# Substitutions in a minibinder against a carboxymuconolactone decarboxylase-like protein

A tryptophan ends the chain of the target, a carboxymuconolactone decarboxylase-like domain-containing protein, and offers a broad aromatic surface beside a largely helical site. The starting binder meets this site mainly through its second and third helices and its C-terminal tail.

Target sequence: MEARMNGPVNADVLTGIQHLMKAIHGSGADPLVLELVHLRASQINGCSPCVFAGVESAKKHGETDERLHNVVTWRETPFFSEEERAALALTEAATRIQDGAPGVTDEIWDAAADHFDEKQLSAIIMNIAMTNFFNRINRATREQAGKTW

Starting binder sequence: SLDELVEKAIDAIKEKGAPSYFYSVMSEVYKELLEAGYSEDEARDIFDEAFDRVFDYLKEKYGPKFIYF

The predicted pose of the binder on its target:
């Protein structure tokens, strides 16, 4: 399967991404949490290069196969802390946007707010949005997993 | 020093051969600055400069697509 185009890259877009990702990763949010957020949103949206890159990064950062295999089933596995589960729930609710659906409920919000301060929570929400942004671009262009740089 | 932070971050990414580490590595840099006792404003200034230097290095080495995932 081939990509439809060689990725839409524009200097203004790159500069914008640079500033947004700098804000996210200079927030104090736990990088392991941000990786879980990225991976879960990418699975939901079916972004193969995003999942491939996320798993590669997580493994090199010390994630176990046991945890990685079970991110999709996090609700029913014992491998994630309450903090990580709150971030995963928020990610799913903020990714699965549907007309008429409740989205991020008060229960989901309150659980996340119990574990993350305002700055961290803002970064997590921005990271969900940026991951969805990448997912949509890569899905539209049919970018492929397994490409090297 | 800032130069040392940048080199350390670049070396970590190069050792693993994958620019996908960029964001995670930079989050660790920020955490380390806070743990070293810098104020949030000081840590952000140092981090912003380090981030931009590592970003420019990766863009030159891998091309612009490394940031899209």
């Amino acid at each position: 399967m081939e990509a439809r185009m060689n990725g839409p890259v524009n200097a203004d877009v790159l500069t914008g991404i640079q500033h947004l990702m700098k804000a996210i990763h200079g927030s104090g949010a736990d990088p392991l949490v941000l990786e879980l957020v990225h991976l879960r949103a990418s699975q939901i949206n079916g972004c193969s290069p995003c999942v491939f890159a996320g798993v590669e990064s997580a493994k090199k950062h010390g994630e176990t196969d046991e945890r990685l295999h079970n991110v999709v089933t996090w609700r029913e596995t014992p491998f994630f802390s309450e903090e990580e589960r709150a971030a995963l729930a928020l990610t799913e609710a903020a990714t699965r946007i549907q007309d008429g659906a409740p989205g991020v409920t008060d229960e989901i919000w309150d659980a996340a707010a119990d574990h993350f301060d305002e700055k961290q929570l803002s970064a997590i929400i921005m990271n969900i949005a940026m991951t969805n942004f990448f997912n949509r671009i890569n899905r539209a262009t049919r970018e492929q997993a397994g490409k090297t740089w | 020093s800032l130069d040392e932070l940048v080199e350390k971050a670049i070396d970590a990414i190069k050792e693993k051969g994958a620019p996908s580490y960029f964001y995670s590595v930079m989050s660790e840099v920020y955490k380390e600055l806070l743990e070293a006792g810098y104020s949030e404003d000081e840590a952000r200034d140092i981090f912003d400069e380090a981030f931009d230097r590592v970003f420019d290095y990766l863009k030159e080495k891998y091309g612009p697509k490394f940031i899209y995932f």

All structures and effects on binding described here come from calculation, not experiment. Each trial alters the working design, the best sequence so far, and is compared with it.

## Trial 1: F55T

Binder F55, in helix 3, rests against target Q18. With threonine in its place, computed binding goes up, and F55T enters the working design. T55 still touches Q18, while binder D52 loses its hydrogen bond to that residue. Binder Y68 gains contact with target L14, and binder K65 no longer lies near the like charge of target K147, so the benefit may be indirect.

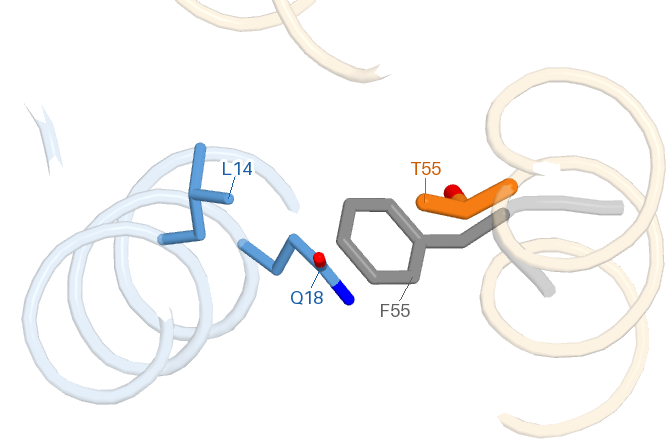
F55T near target L14 and Q18, with the old side chain gray, the new one orange and target residues blue. Dashes in these pictures mark polar contacts in a single prediction; the description keeps to bonds found in a majority of the models.

## Trial 2: K16A and F69Q

Binder K16, in helix 1, touches target K60, and the terminal F69 lies against target P49, A53, N138, E143 and W149. The calculation favors the pair, and both substitutions are kept. A16 still meets K60, while Q69 retains P49, W149 and a backbone hydrogen bond to target H38. Removing a positive charge beside K60 plausibly helps, although neither substitution is tested alone.

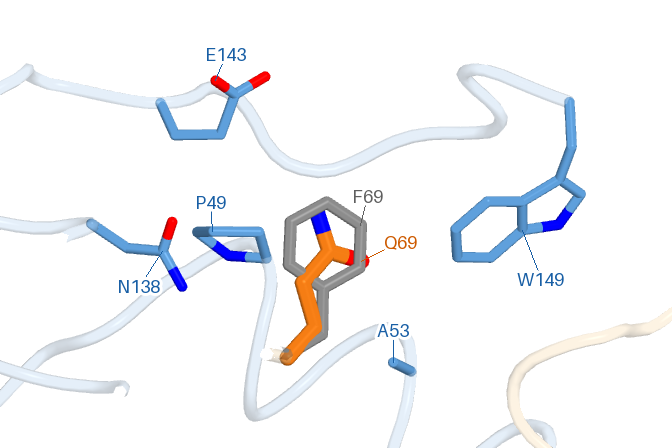
F69Q with target P49, A53, N138, E143 and W149.

## Trial 3: Y23L and Y68L

Binder Y23, in helix 2, contacts target M21 and H25. In the tail, Y68 nestles among target P8, V9, L14, F134 and I137, its backbone hydrogen-bonded to N138. Computed binding goes down sharply, and the pair is discarded. L23 keeps its partners, but L68 holds only V9 and F134. Leucine may fill this hydrophobic patch poorly, though either substitution could contribute.

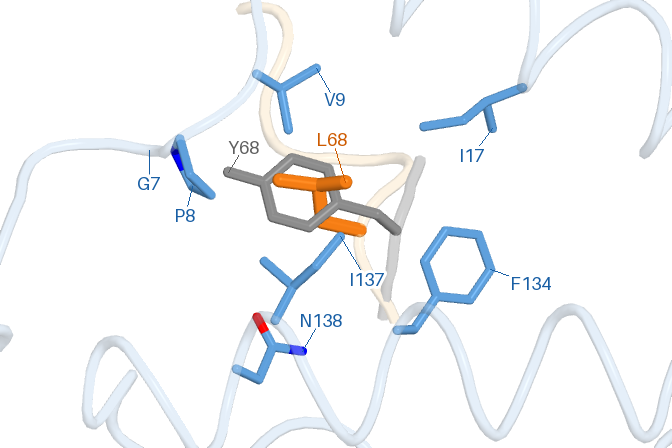
Y68L with target residues including P8, V9, F134, I137 and N138.

## Trial 4: I67V and Y68L

Binder I67 touches target L14 and I17, next to the patch occupied by Y68. Shrinking both tail residues is strongly disfavored by the calculation. V67 keeps its partners, and L68 gives up only L14. The smaller side chains may reach much the same surface while packing less snugly.

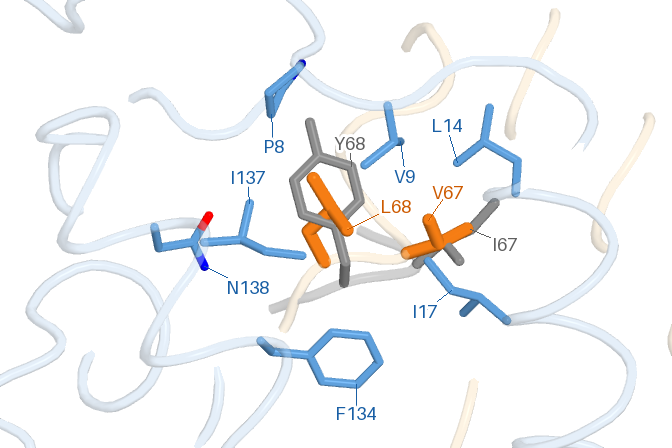
I67V and Y68L with target V9, L14, I17, F134 and I137.

## Trial 5: S20P and Y23F

Near the start of helix 2, binder S20 contacts target A53 and W149 and hydrogen-bonds to E56. Binder Y23 sits against target M21 and H25. Computed binding goes down, and the working design stands. P20 retains the packing but cannot form the E56 bond, while F23 keeps the tyrosine's partners. This trial alone cannot assign the loss to either substitution.

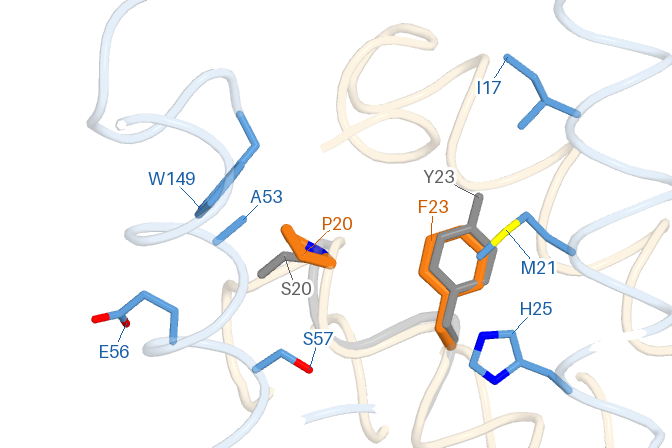
S20P and Y23F with target M21, H25, A53, E56 and W149.

## Trial 6: A9V

Binder A9, in helix 1, has no lasting contact with the target. Valine here is disfavored by the calculation. It also stays off the interface, yet binder K65 loses its contacts with target N6 and E143. A branched side chain less suited to helices might disturb the binder's fold, but no direct contact explains the result.

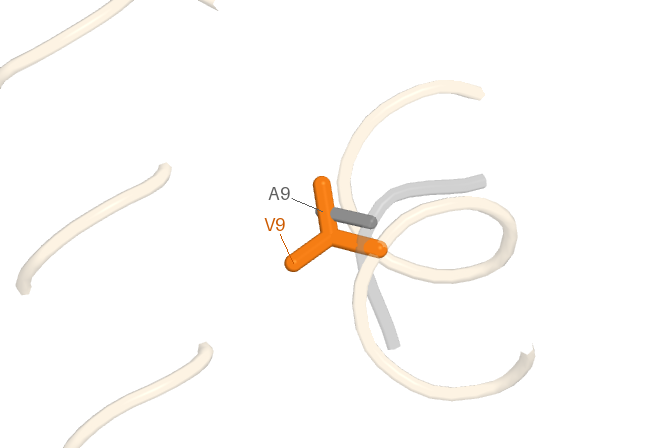
A9V, with no target residue near enough to be drawn.

## Trial 7: Y23F

This substitution removes only the hydroxyl of binder Y23, the neighbor of target M21 and H25. Computed binding goes down steeply. F23 preserves both contacts and the backbone hydrogen bond to H25, so local contacts leave the hydroxyl's apparent value unexplained. The milder loss in trial 5 suggests that S20P partly offsets Y23F.

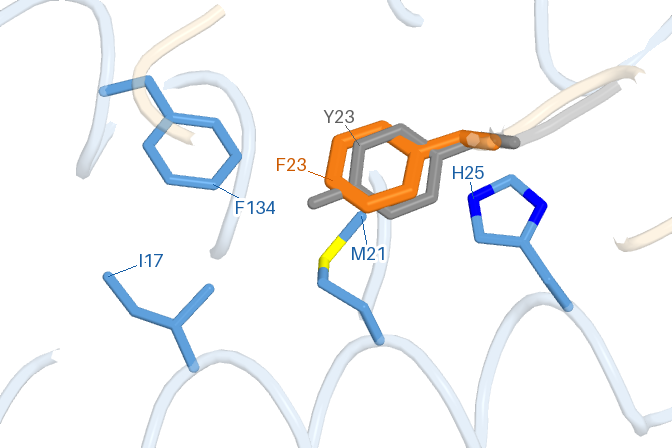
Y23F with target I17, M21, H25 and F134.

## Trial 8: G17E and Y68L

Binder G17, in the loop before helix 2, grazes target W149, while Y68 occupies the hydrophobic patch around target F134. The calculation disfavors the combination. E17 finds no stable partner, and L68 loses target L14 and I137. Reduced tail packing is again a plausible cause, though replacing a flexible glycine may also matter.

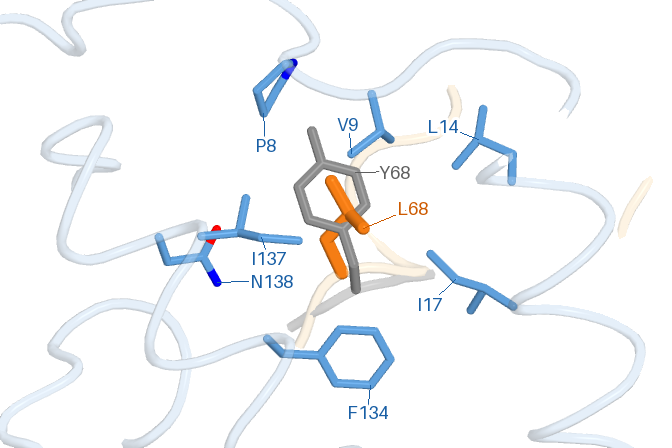
Y68L with target P8, V9, L14, F134 and I137.

## Trial 9: Y30F

Binder Y30, in helix 2, lies along target G26, S27 and G28. With phenylalanine, computed binding is essentially unchanged, and the working design keeps tyrosine. F30 covers the same stretch, suggesting that the ring does the work against these small residues and the hydroxyl is dispensable.

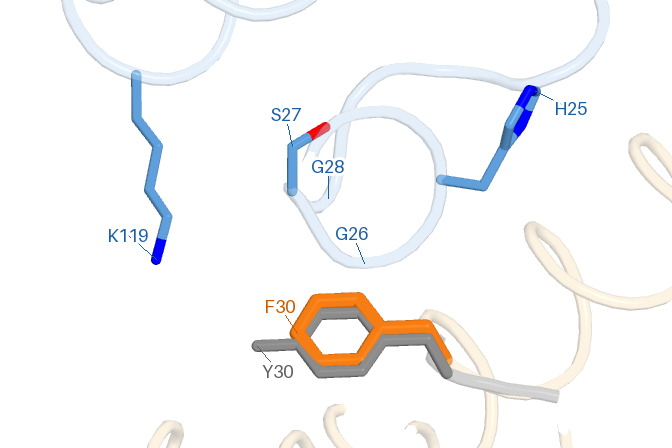
Y30F with target H25, G26, S27, G28 and K119.

## Trial 10: A18L, P19Y and S20N

At the entrance to helix 2, binder A18 touches target E56 and binder P19 touches target W149. Binder S20 contacts both, along with target A53. Enlarging all three sends computed binding far down. L18 and Y19 reach target T148, but N20 retains only A53, and binder F66 and Q69 lose W149. The added bulk may crowd the tail away from the tryptophan.

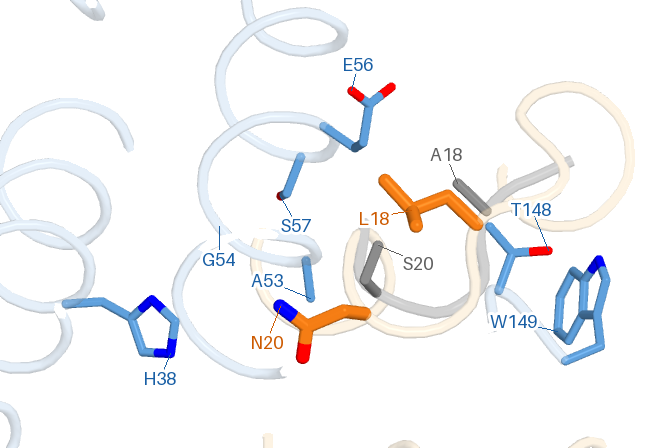
A18L and S20N with target A53, E56, S57, T148 and W149.

## Trial 11: Y23F and R44Q

Binder Y23 contacts target M21 and H25, and R44, in helix 3, leans on target G26. The pair is heavily disfavored by the calculation. F23 keeps its partners, and Q44 hydrogen-bonds to target K119, which loses its salt bridge with binder E40. That exchange may be costly, but Y23F alone already produces a large loss.

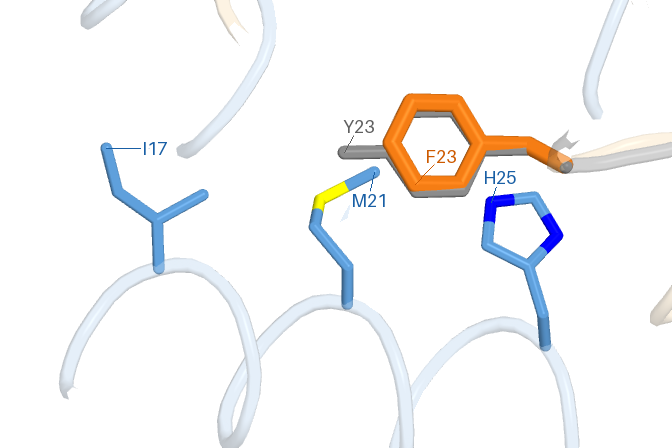
Y23F with target I17, M21 and H25.

## Trial 12: S20P, F47H and T55F

Binder S20 contacts target A53, E56 and W149. In helix 3, F47 covers target K22, H25 and G26, and T55 touches target Q18. Computed binding goes up, and all three substitutions are carried forward.

H47 keeps the ring's contacts and adds a hydrogen bond to the backbone of target H25. P20 stays against A53 and W149 and may stiffen the start of its helix. F55 still touches Q18, to which binder D52 regains its hydrogen bond. Credit cannot be divided, and since F55T alone is favored in trial 1, its reversal need not be helping.

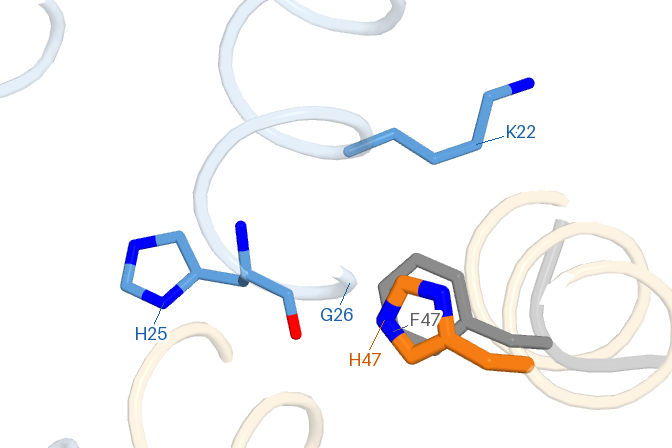
F47H with target K22, H25 and G26.

## Trial 13: I67V

Binder I67, against target L14 and I17, is shortened by one carbon. Computed binding goes down by a large margin. V67 keeps both partners, but binder Y68 loses target L14, and binder K65 loses its hydrogen bond to target N6 and its packing against E143. Isoleucine may therefore help position the surrounding tail.

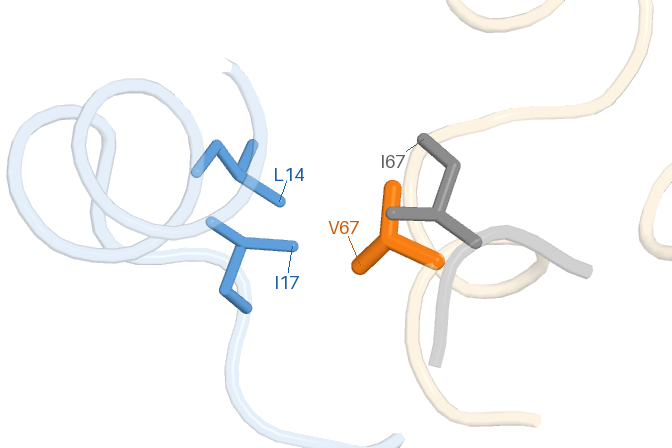
I67V with target L14 and I17.

## Trial 14: I67V and Y68L

In the current working design, I67 touches target L14 and I17, and Y68 meets target V9, L14, F134 and I137. The calculation strongly disfavors the double substitution. V67 retains its contacts, while L68 loses L14 and I137. This fits an underfilled patch, although I67V alone suffices for a large drop.

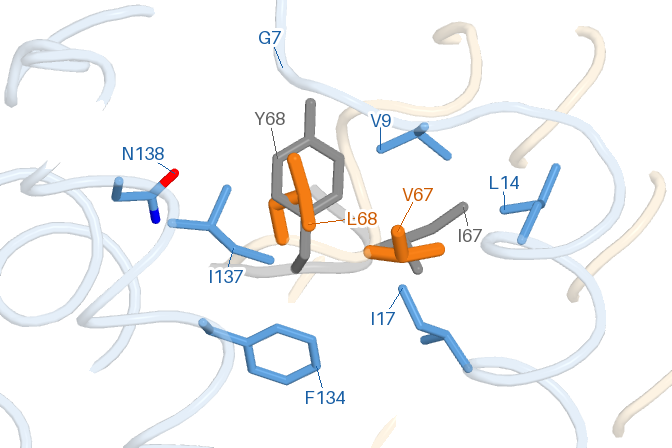
I67V and Y68L with target V9, L14, I17, F134 and I137.

## Trial 15: G17S, P20G and F55M

The backbone of binder G17 now hydrogen-bonds to target W149. Binder P20 rests on target A53 and W149, and F55 on target Q18. Computed binding goes down sharply. S17 only brushes target E56 and W149, G20 trades its packing for a backbone hydrogen bond to target S57, and M55 keeps Q18. A looser hold around the tryptophan is a likely contributor.

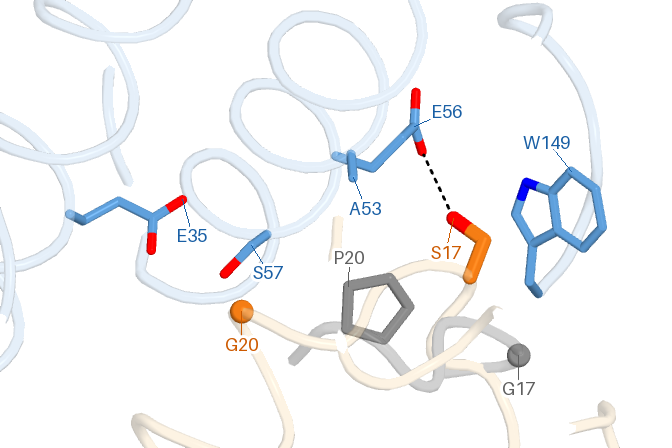
G17S and P20G with target A53, E56, S57 and W149.

## Trial 16: Y30Q

The ring of binder Y30 spans target G26, S27 and G28. Glutamine is disfavored by the calculation. Q30 touches G26 and hydrogen-bonds to its backbone but leaves S27 and G28. Together with the neutral Y30F, this suggests that flat coverage is worth more here than an added polar bond.

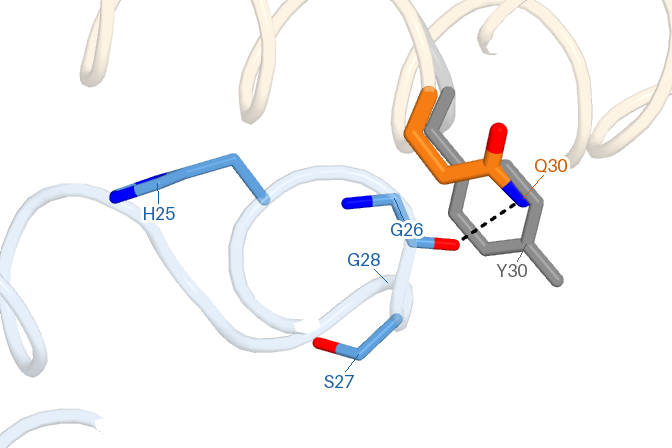
Y30Q with target H25, G26, S27 and G28.

## Trial 17: F51S, I67M and Y68F

Binder F51, in helix 3, lies against target M21 and K22, while I67 and Y68 cover the patch around target L14 and F134. Computed binding goes far down, and the working design is retained. S51 hydrogen-bonds to target Q18 but loses M21. M67 keeps its partners, and F68 exchanges target V9 for P8 and I17. Uncovering M21 may be costly, but the three effects cannot be separated.

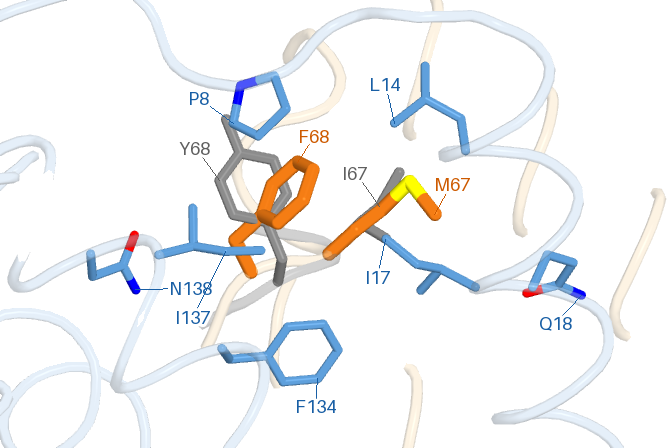
I67M and Y68F with target P8, L14, I17, F134 and I137.

## The final design: K16A, S20P, F47H and F69Q

The best design is that of trial 12, in which position 55 returns to its original phenylalanine. Its computed binding is far above that of the start, and its interface is predicted with confidence.

Final binder sequence: SLDELVEKAIDAIKEAGAPPYFYSVMSEVYKELLEAGYSEDEARDIHDEAFDRVFDYLKEKYGPKFIYQ

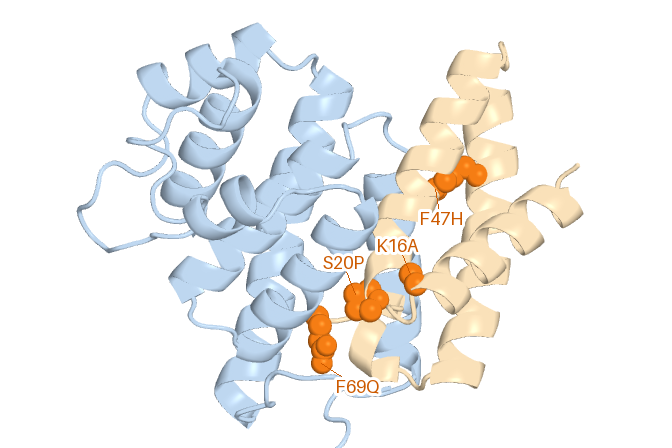
The final complex, with the target pale blue, the binder pale orange and side chains that differ from the start as orange spheres.

Along target M21 to G28, the predictions favor rings on the binder: tyrosine specifically at 23, and tyrosine or phenylalanine at 30. Binder H47 and F51 complete this face, though they are tested only in combination. The hydrophobic patch around target L14, I17 and F134 is best served by isoleucine at 67 and probably tyrosine at 68.

Near target W149 and K60, the favored arrangement is compact, with binder A16, G17, P19 and P20. The best design also ends in glutamine and retains salt bridges from binder E40, D52 and K65 to target K119, K22 and E143, respectively.

The predictions argue against shrinking binder residues 67 and 68, removing the hydroxyl at 23 or the ring at 30, enlarging 18 to 20 together, and placing valine at 9. In these models, a new hydrogen bond that comes at the expense of packing is generally a poor trade.